# Mutations in an antibody Fv against a nuclear transport factor 2 family protein

Target, a nuclear transport factor 2 family protein from Actinomycetes: MTDAELVRRYVDIYNSGDAAALGVFYAADVVLVDPMSPEPMKGREAVLATASAFRRAFPDMLWTLTGDPVVGSGAIAWELHATGTMTGPMPGPDGEILATGKPFAVDMAIFWTLGTGDLIVEECAYFDSTGMLAQLGLMG

Starting Fv (numbered sequentially along each chain, its residues marked VH or VL): VH: QVQLQQSGPELVKPGASVKISCKASGYTYLFDYANWVKQRPGQGLEWIGRILLLNDEINYSEKFKGKATLTADKSSSTAYMHLSSLTSVDSAVYFCARLFLQLFSRDFTVYWGQGTSVTVSS VL: DILLTQSPAILSVSPGERVSLSCRASQSIDNYLHWYQQRTNGSPRPLIKYASTLASGIPSRFSGSGSGTDFTLNINSVESEDIADYFCQQTYNKIYTFGAGTKLELK

Modelled complex:
Amino acid sequence: MTDAELVRRYVDIYNSGDAAALGVFYAADVVLVDPMSPEPMKGREAVLATASAFRRAFPDMLWTLTGDPVVGSGAIAWELHATGTMTGPMPGPDGEILATGKPFAVDMAIFWTLGTGDLIVEECAYFDSTGMLAQLGLMG
Amino acid sequence: QVQLQQSGPELVKPGASVKISCKASGYTYLFDYANWVKQRPGQGLEWIGRILLLNDEINYSEKFKGKATLTADKSSSTAYMHLSSLTSVDSAVYFCARLFLQLFSRDFTVYWGQGTSVTVSS
Amino acid sequence: DILLTQSPAILSVSPGERVSLSCRASQSIDNYLHWYQQRTNGSPRPLIKYASTLASGIPSRFSGSGSGTDFTLNINSVESEDIADYFCQQTYNKIYTFGAGTKLELK
């Protein structure tokens, strides 16, 4: 399976809404870094729980590839356009943060480091989190 | 890596007001819940209130309504608490605690400031 | 406000003993209960999040349990550095509260 086919298969499963099925791509000890987390997220189960929380907040979330992946030895960088509407709640420290009913659109870049068996051992995501939150009506 | 710096000690007379600050540096996040906590000498922790820097949503303990006013400047990642009409029972250490929410998870990381001593003397 | 009752108020122990600290809520708070440690002249330090999740950098001798109204902090082999005050805090609703604390001291 080519690295481009790996990315396409991942996106297809992501868009299916079956967050648990993404588990086949990740190493058990994967590390996730993104602009919305104060510390790296560790472990396959934590990464899948986050994907599940995104799907719950945005049942219509759609990822669209926006170019060919850039591949290197043990690394894949790829870009996508993400859209969704906040019709479900988001987790919070003192209960749920309620749905706003508002849509978002954001471009993202994702960097994968692959380990044994071409499993993802590190995922770094980059996107305009301030712009996303403003579109969602979550900024005052 | 997040570091909190609270403003320095205050010595004031009864009836005065003070405004104390809590600046976060190093790395800051949008879902930053700034909490304020009072501790009198030899006593426990009392929650005063918290402000979400992102949208200025504020919640106060009923005991501190009318005493404390919370504000924030999200561009400088600084939270403020104004204490009014001070009396001897307001003499305490006031802690800032910043709760940084991991989005799309209910997990969080909490950092505590060094505390600001307020002494009200006649 | 949701009241948190901590017991005992003071607990005297020898190093190596197992201790259990109690926090009871006046109503169900699910698992929205957190534990903090405060050493003399120090700022509070997070220990446990959501009743049972260890905060970053906290030794495994600490553990938490409970849900609803009854919560426990355990230290399975007390070390001298564990001498401190321990506070529970709830965040079940947007009006948070602390318990009065348990002072852990050496015999």

All structures and binding changes described here are computed predictions, not measurements.

## Step 1: VH Leu103→Phe/Ser105→Thr

Judged against the starting Fv, the VH Leu103→Phe/Ser105→Thr variant has a firmer predicted hold on the target. In CDR-H3, VH Leu103 lies against target Met36, Met90 and Leu133. The phenylalanine keeps Met36, reaches target Phe54 and Phe127, and hydrogen-bonds through its backbone to target Ser37. VH Thr105 meets target Thr50, whereas the serine only grazed Pro91. An aromatic ring plausibly suits these aromatic neighbours, although neither mutation is tested alone. This variant becomes the reference, the best design so far.

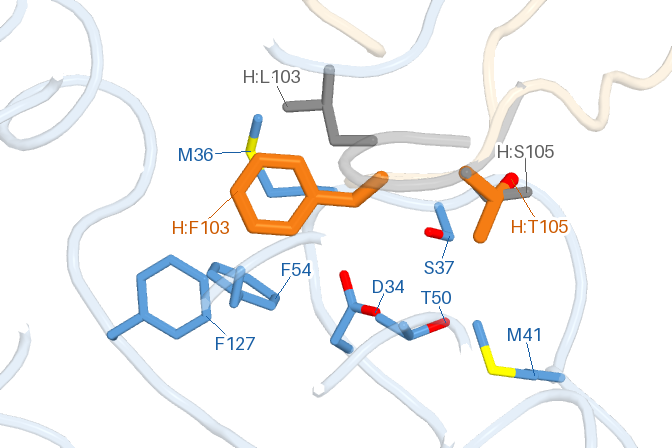
VH Leu103→Phe/Ser105→Thr near target Met36, Thr50, Phe54 and Phe127, with old side chains gray, new ones orange and target residues blue. Each close-up shows one of several predicted models, with close polar atoms joined by dashes; the text follows the consensus of the predictions, so the two can differ.

## Step 2: VL Thr91→Asn

The VL Thr91→Asn variant is predicted to bind better than the reference. Both residues at this CDR-L3 position hydrogen-bond to the backbone of target Pro93. Elsewhere, VL Lys94 gains packing against target Asp94, while VH Tyr29 and VL Tyr32 lose theirs against target Met36 and Pro93, respectively. These contacts do not clearly explain the gain. The mutation is carried forward.

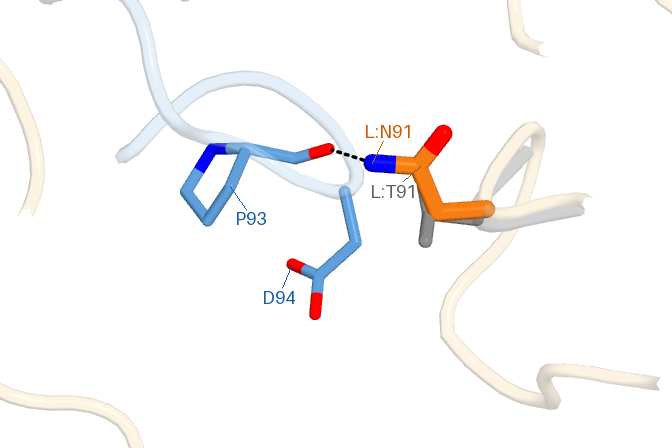
VL Thr91→Asn beside target Pro93 and Asp94.

## Step 3: VH Leu30→Asp/Gln102→Ser/Thr109→Lys/VL Tyr32→Leu

The modelled effect of VH Leu30→Asp/Gln102→Ser/Thr109→Lys/VL Tyr32→Leu on binding is an improvement. The Fv shifts on the target. VH Gln102 rested against target Ser37 and Pro38 and bonded to the Glu39 backbone; the shorter serine hydrogen-bonds to the Met36 backbone instead. VH residue 109 moves from target Pro38 to Glu39, whose charge complements lysine.

In CDR-H1, VH Asp30 contacts target Thr130 in place of Met36, Ser129 and Leu133, and neighbouring VH Tyr29 gains a hydrogen bond to the Met36 backbone. In CDR-L1, VL Leu32 meets target Asp94. A closer fit around Met36 may contribute, but the individual effects cannot be separated. All four mutations enter the reference.

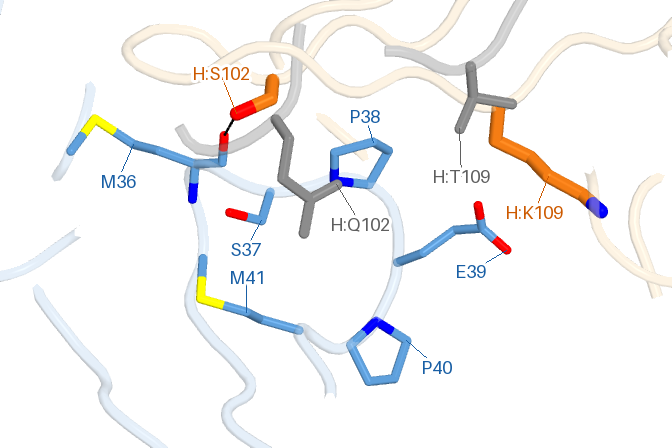
VH Gln102→Ser/Thr109→Lys along target Met36 to Met41.

## Step 4: VH Asp30→Ser/Asn55→Asp

The predicted outcome of VH Asp30→Ser/Asn55→Asp is a large loss of binding. VH Ser30 retains little contact with target Thr130. In CDR-H2, VH Asp55 hydrogen-bonds to the backbone of target Gly140, which the asparagine only brushed. Such modest changes do not account for the size of the loss. The reference stands.

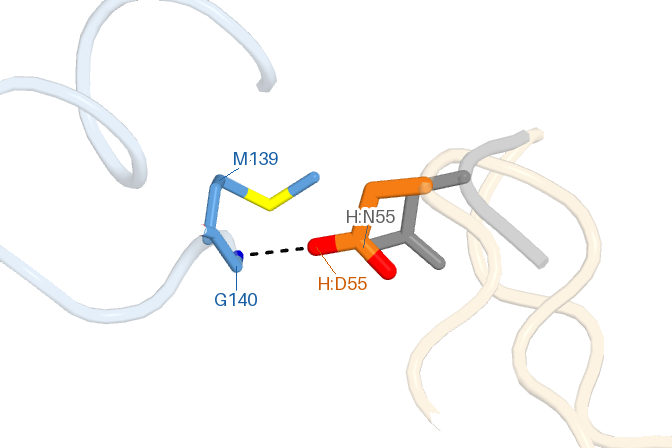
VH Asn55→Asp beside target Met139 and Gly140.

## Step 5: VH Ser102→Arg/Thr105→Val

Relative to the reference, VH Ser102→Arg/Thr105→Val makes the computed interaction much weaker. VH Arg102 trades the hydrogen bond to target Met36 for bonds to Ser37 and the Glu39 backbone, while VH residue 105 remains peripheral. VH Phe31 and VH Phe103 both lose their packing against Met36. The long arginine may disturb this region more than a new salt bridge from VH Lys109 to target Glu39 can offset. Neither mutation is kept.

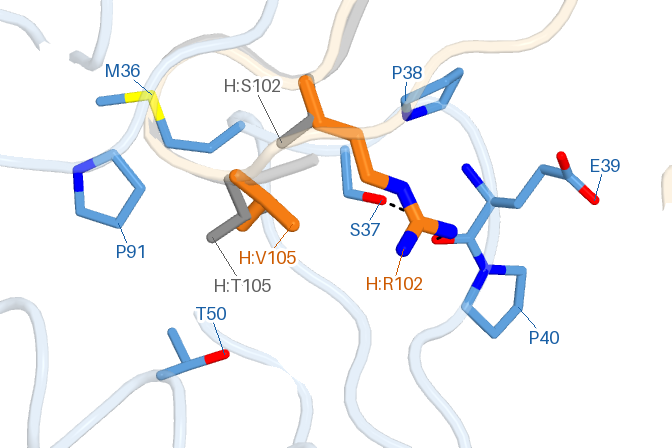
VH Ser102→Arg/Thr105→Val with target Met36 to Pro40, Thr50 and Pro91.

## Step 6: VH Phe31→Asn

Following VH Phe31→Asn, predicted binding is essentially unaltered. The CDR-H1 ring touches target Met36, Leu133 and Met139, whereas asparagine finds no lasting partner. New packing of VH Phe100 and VH Lys109 against target Pro38, and of VH Arg106 against target Pro91, may compensate. The reference retains phenylalanine.

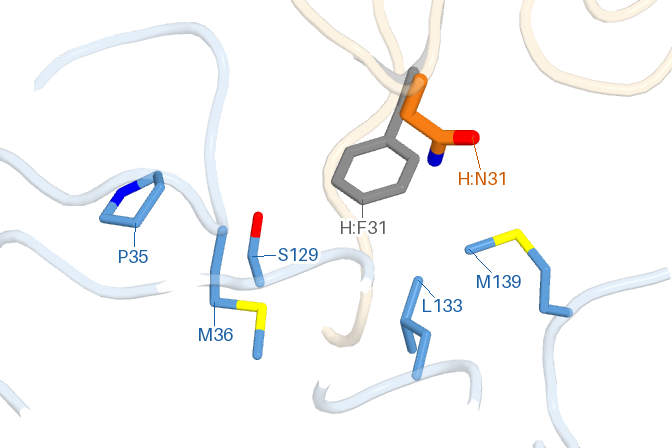
VH Phe31→Asn near target Met36, Leu133 and Met139.

## Step 7: VH Leu54→Phe/VL Asn91→Ser

The VH Leu54→Phe/VL Asn91→Ser variant has a far looser modelled hold than the reference. Either side chain at VH 54, in CDR-H2, contacts target Met139. VL Ser91 keeps the hydrogen bond to the target Pro93 backbone but lacks the one that asparagine now makes to Asp94. VH Phe103 also loses packing against target Met36. Serine may be too short to bridge Pro93 and Asp94, though its effect is not isolated. Both mutations are dropped.

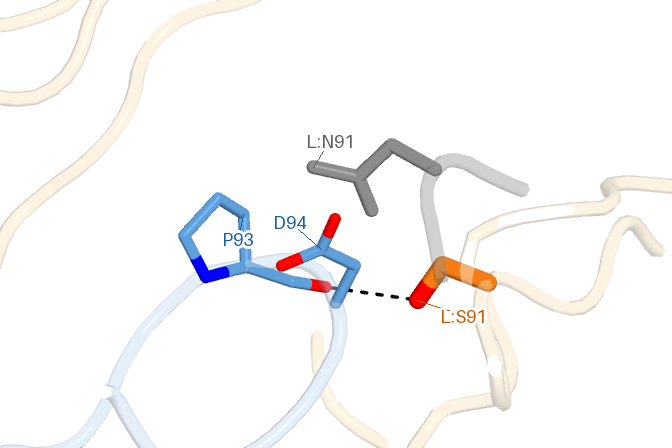
VL Asn91→Ser beside target Pro93 and Asp94.

## Step 8: VH Ser102→Leu

The VH Ser102→Leu variant is expected to bind far worse. Leucine lies against target Ser37 and Pro38 but has no hydroxyl, and the hydrogen bond to the Met36 backbone disappears. VH Phe103 also loses its backbone bond to Met36, and VH Phe104 parts from target Ile97 and Leu133. This single mutation suggests that serine helps seat the adjacent aromatic residues. Serine stays.

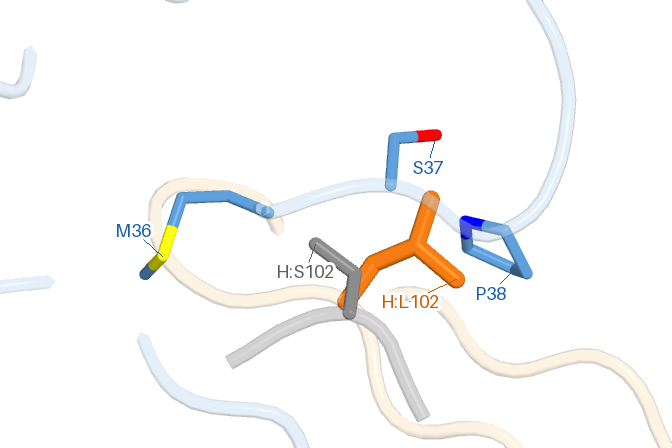
VH Ser102→Leu beside target Met36, Ser37 and Pro38.

## Step 9: VH Tyr29→Trp/Asp30→Tyr/Leu101→Val/VL Tyr50→Arg

The computed effect of VH Tyr29→Trp/Asp30→Tyr/Leu101→Val/VL Tyr50→Arg is a large reduction in binding. In a shifted pose, VH Trp29 covers target Pro35 to Pro38, VH Tyr30 hydrogen-bonds to target Ser129 and the Pro35 backbone, and VH Val101 still touches target Pro93. However, VH residues 29 and 102 lose their bonds to the target Met36 backbone. In CDR-L2, VL Arg50 gives up the tyrosine's packing and hydrogen bond at Pro93. The added contacts apparently cannot replace these anchors, and the reference is unchanged.

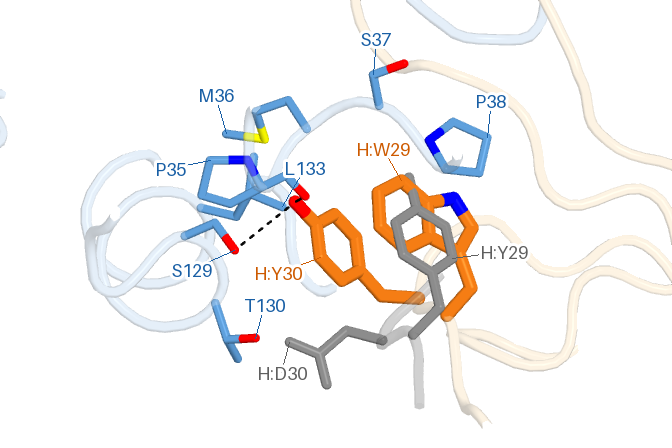
VH Tyr29→Trp/Asp30→Tyr with target Pro35 to Pro38, Ser129, Thr130 and Leu133.

## Step 10: VH Tyr29→Leu/Phe103→Val

The outcome of VH Tyr29→Leu/Phe103→Val is a large predicted loss of binding. In the reference, both aromatic residues pack against and hydrogen-bond to target Met36, and VH Phe103 also reaches target Ile97, Leu133 and Leu138. Smaller aliphatic side chains may underfill this surface, but the variant cannot be placed reliably, so its contacts are unknown. It is set aside.

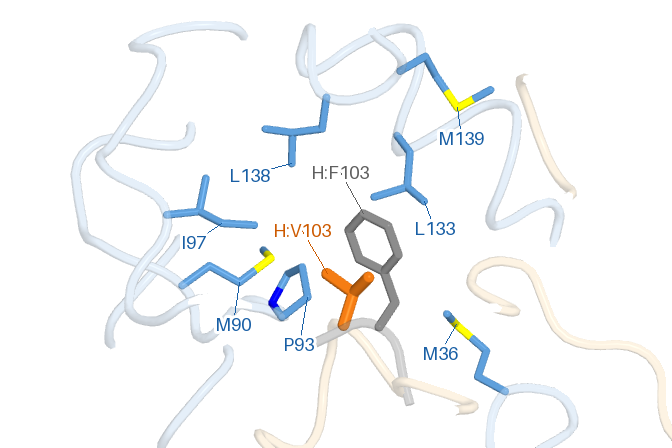
VH Phe103→Val among target Met36, Ile97, Leu133 and Leu138.

## Step 11: VH Phe103→Ser/Thr105→Phe/Lys109→Thr/VL Asn91→Lys

VH Phe103→Ser/Thr105→Phe/Lys109→Thr/VL Asn91→Lys makes the modelled interaction much weaker. The Fv moves, and VH Ser103 bonds to target Asp34 in place of the ring's hydrophobic contacts. VH Phe105 gains target Gly92, Pro93 and Ile97, and VH Thr109 touches target Pro38 and Glu39. VL Lys91 loses the bonds to target Pro93 and Asp94, while VH Tyr29 and VH Ser102 release the Met36 backbone. Weakened anchoring on both target loops is a likely cause. Nothing is carried forward.

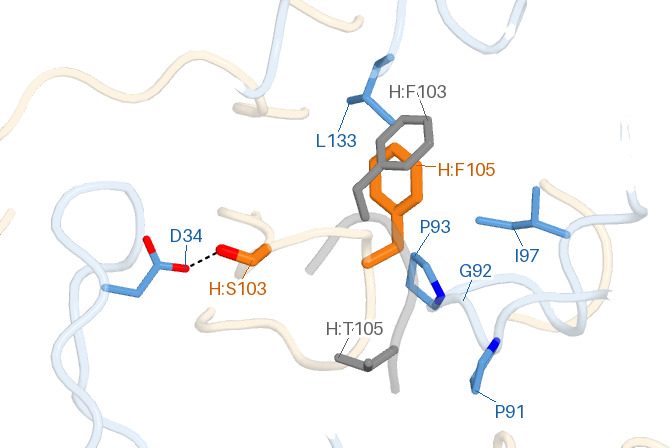
VH Phe103→Ser/Thr105→Phe near target Asp34, Pro93 and Ile97, with the old binder superposed on the new pose.

## Step 12: VH Tyr29→Phe/Phe108→Leu/VL Tyr50→Ala/Tyr96→Arg

Following VH Tyr29→Phe/Phe108→Leu/VL Tyr50→Ala/Tyr96→Arg, predicted binding is greatly reduced. In the reference, VH Tyr29, VL Tyr50 and VL Tyr96 hydrogen-bond to target Met36, Pro93 and Asp94, respectively, while VH Phe108 sits at the margin. Losing the tyrosine hydroxyls could matter, but no dependable pose is available to confirm this. The reference remains.

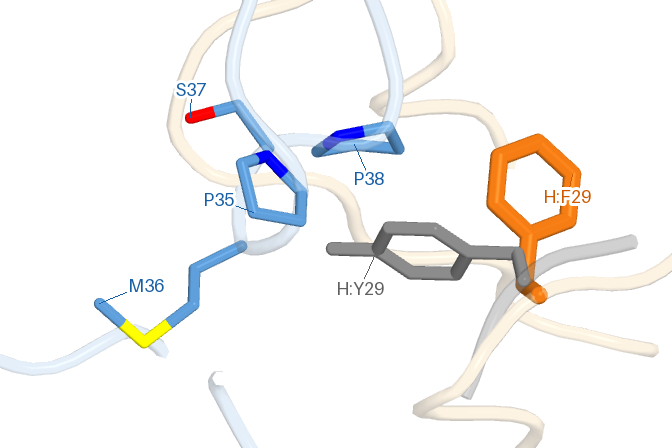
VH Tyr29→Phe beside target Pro35 to Pro38, with the variant superposed on the reference pose.

## Step 13: VH Tyr29→Phe/Arg106→Asn/Lys109→Ser/VL Asn91→Arg

The VH Tyr29→Phe/Arg106→Asn/Lys109→Ser/VL Asn91→Arg variant has a much looser computed hold. The replaced residues supply hydrogen bonds to target Met36 (VH Tyr29), Gly92 (VH Arg106), and Pro93 and Asp94 (VL Asn91), plus packing against Glu39 (VH Lys109). The variant's placement is uncertain, and no single mutation can be blamed. It is not retained.

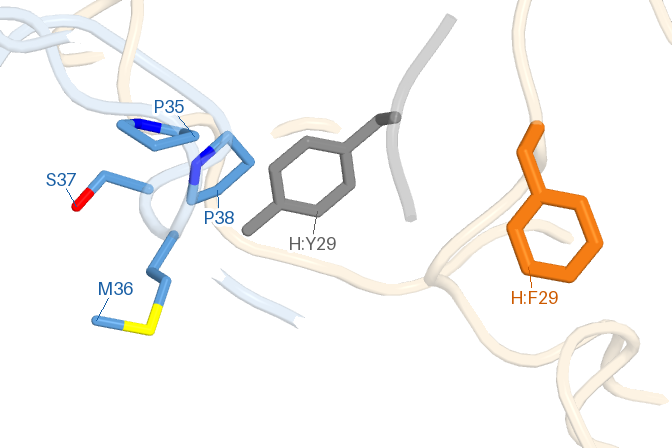
VH Tyr29→Phe near target Pro35 to Pro38, with this variant overlaid on the reference pose.

## Step 14: VH Phe31→Tyr/Arg50→Tyr/Ser102→Ile/Phe104→Glu

The VH Phe31→Tyr/Arg50→Tyr/Ser102→Ile/Phe104→Glu variant is predicted to bind far worse. VH Phe104 sits among target Met36, Phe54, Met90, Ile97, Leu133 and Leu138, where burying a carboxylate should be costly. The other mutations remove the VH Arg50 salt bridge to target Asp94 and the VH Ser102 hydroxyl, and add a hydroxyl to the VH 31 ring. Without a reliable pose, these explanations remain tentative. The reference is kept.

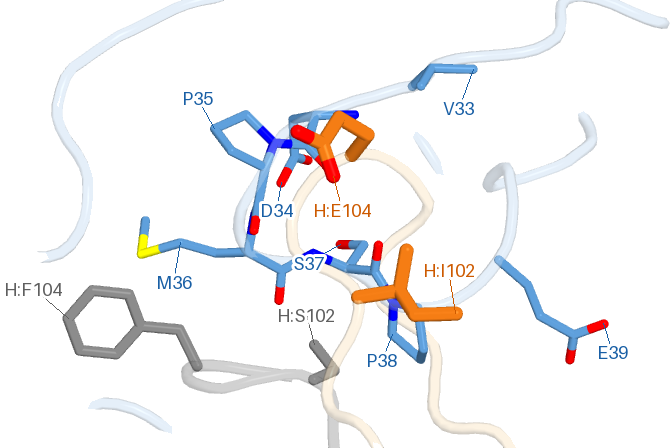
VH Ser102→Ile/Phe104→Glu along target Val33 to Glu39, with the variant superposed on the reference pose.

## Step 15: VH Ser102→Val

The predicted effect of VH Ser102→Val is a reduction in binding. Like leucine, valine exchanges the hydrogen bond to target Met36 for packing against Ser37 and Pro38. The VH Arg106 bond to target Gly92 and the VL Lys49 salt bridge to target Glu39 also disappear, despite some new contacts elsewhere. The penalty is smaller than with leucine, perhaps because VH Phe103 and VH Phe104 keep their contacts. Serine is retained.

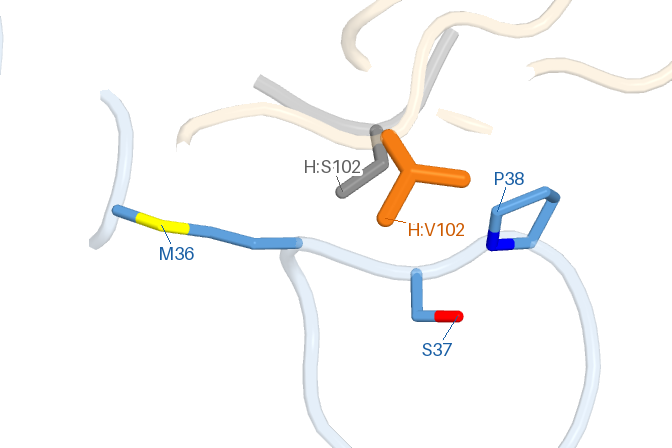
VH Ser102→Val beside target Met36, Ser37 and Pro38.

## Final design

The best design comes from step 3 and is predicted to bind far better than the start, with a confidently modelled interface. It carries VH Leu30→Asp/Gln102→Ser/Leu103→Phe/Ser105→Thr/Thr109→Lys and VL Tyr32→Leu/Thr91→Asn.

Final Fv: VH: QVQLQQSGPELVKPGASVKISCKASGYTYDFDYANWVKQRPGQGLEWIGRILLLNDEINYSEKFKGKATLTADKSSSTAYMHLSSLTSVDSAVYFCARLFLSFFTRDFKVYWGQGTSVTVSS VL: DILLTQSPAILSVSPGERVSLSCRASQSIDNLLHWYQQRTNGSPRPLIKYASTLASGIPSRFSGSGSGTDFTLNINSVESEDIADYFCQQNYNKIYTFGAGTKLELK

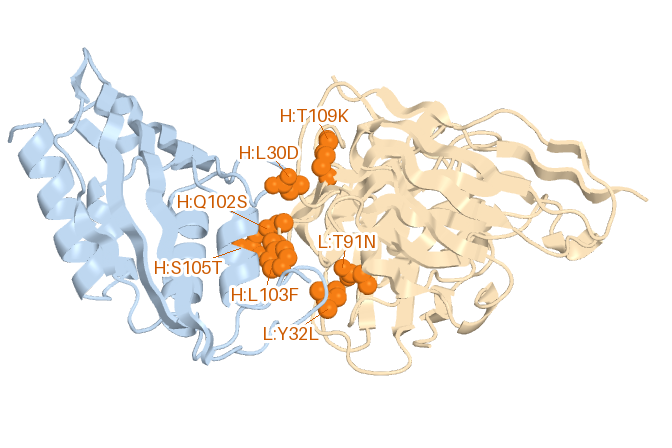
The final complex, with the target pale blue, the Fv pale orange and side chains that differ from the start as orange spheres.

The predictions favor phenylalanines at VH 103 and 104 against the target's hydrophobic surface around Met36, Ile97 and Leu133. Beside them, they favor a small polar serine at VH 102 and a tyrosine at VH 29, both bonded to the Met36 backbone. At target Pro93 and Asp94, they favor asparagine at VL 91, supported by hydrogen bonds from VL Tyr50 and VL Tyr96 and a salt bridge from VH Arg50. Single mutations support the preferences at VH 102 and VL 91 and show that VH 31 tolerates asparagine; the rest is inferred from contacts and combined mutations.

The predictions argue against bulky or hydrophobic residues at VH 102, small or charged replacements for the VH 103 and 104 rings, and extra packing gained at the expense of hydrogen bonds to the target backbone.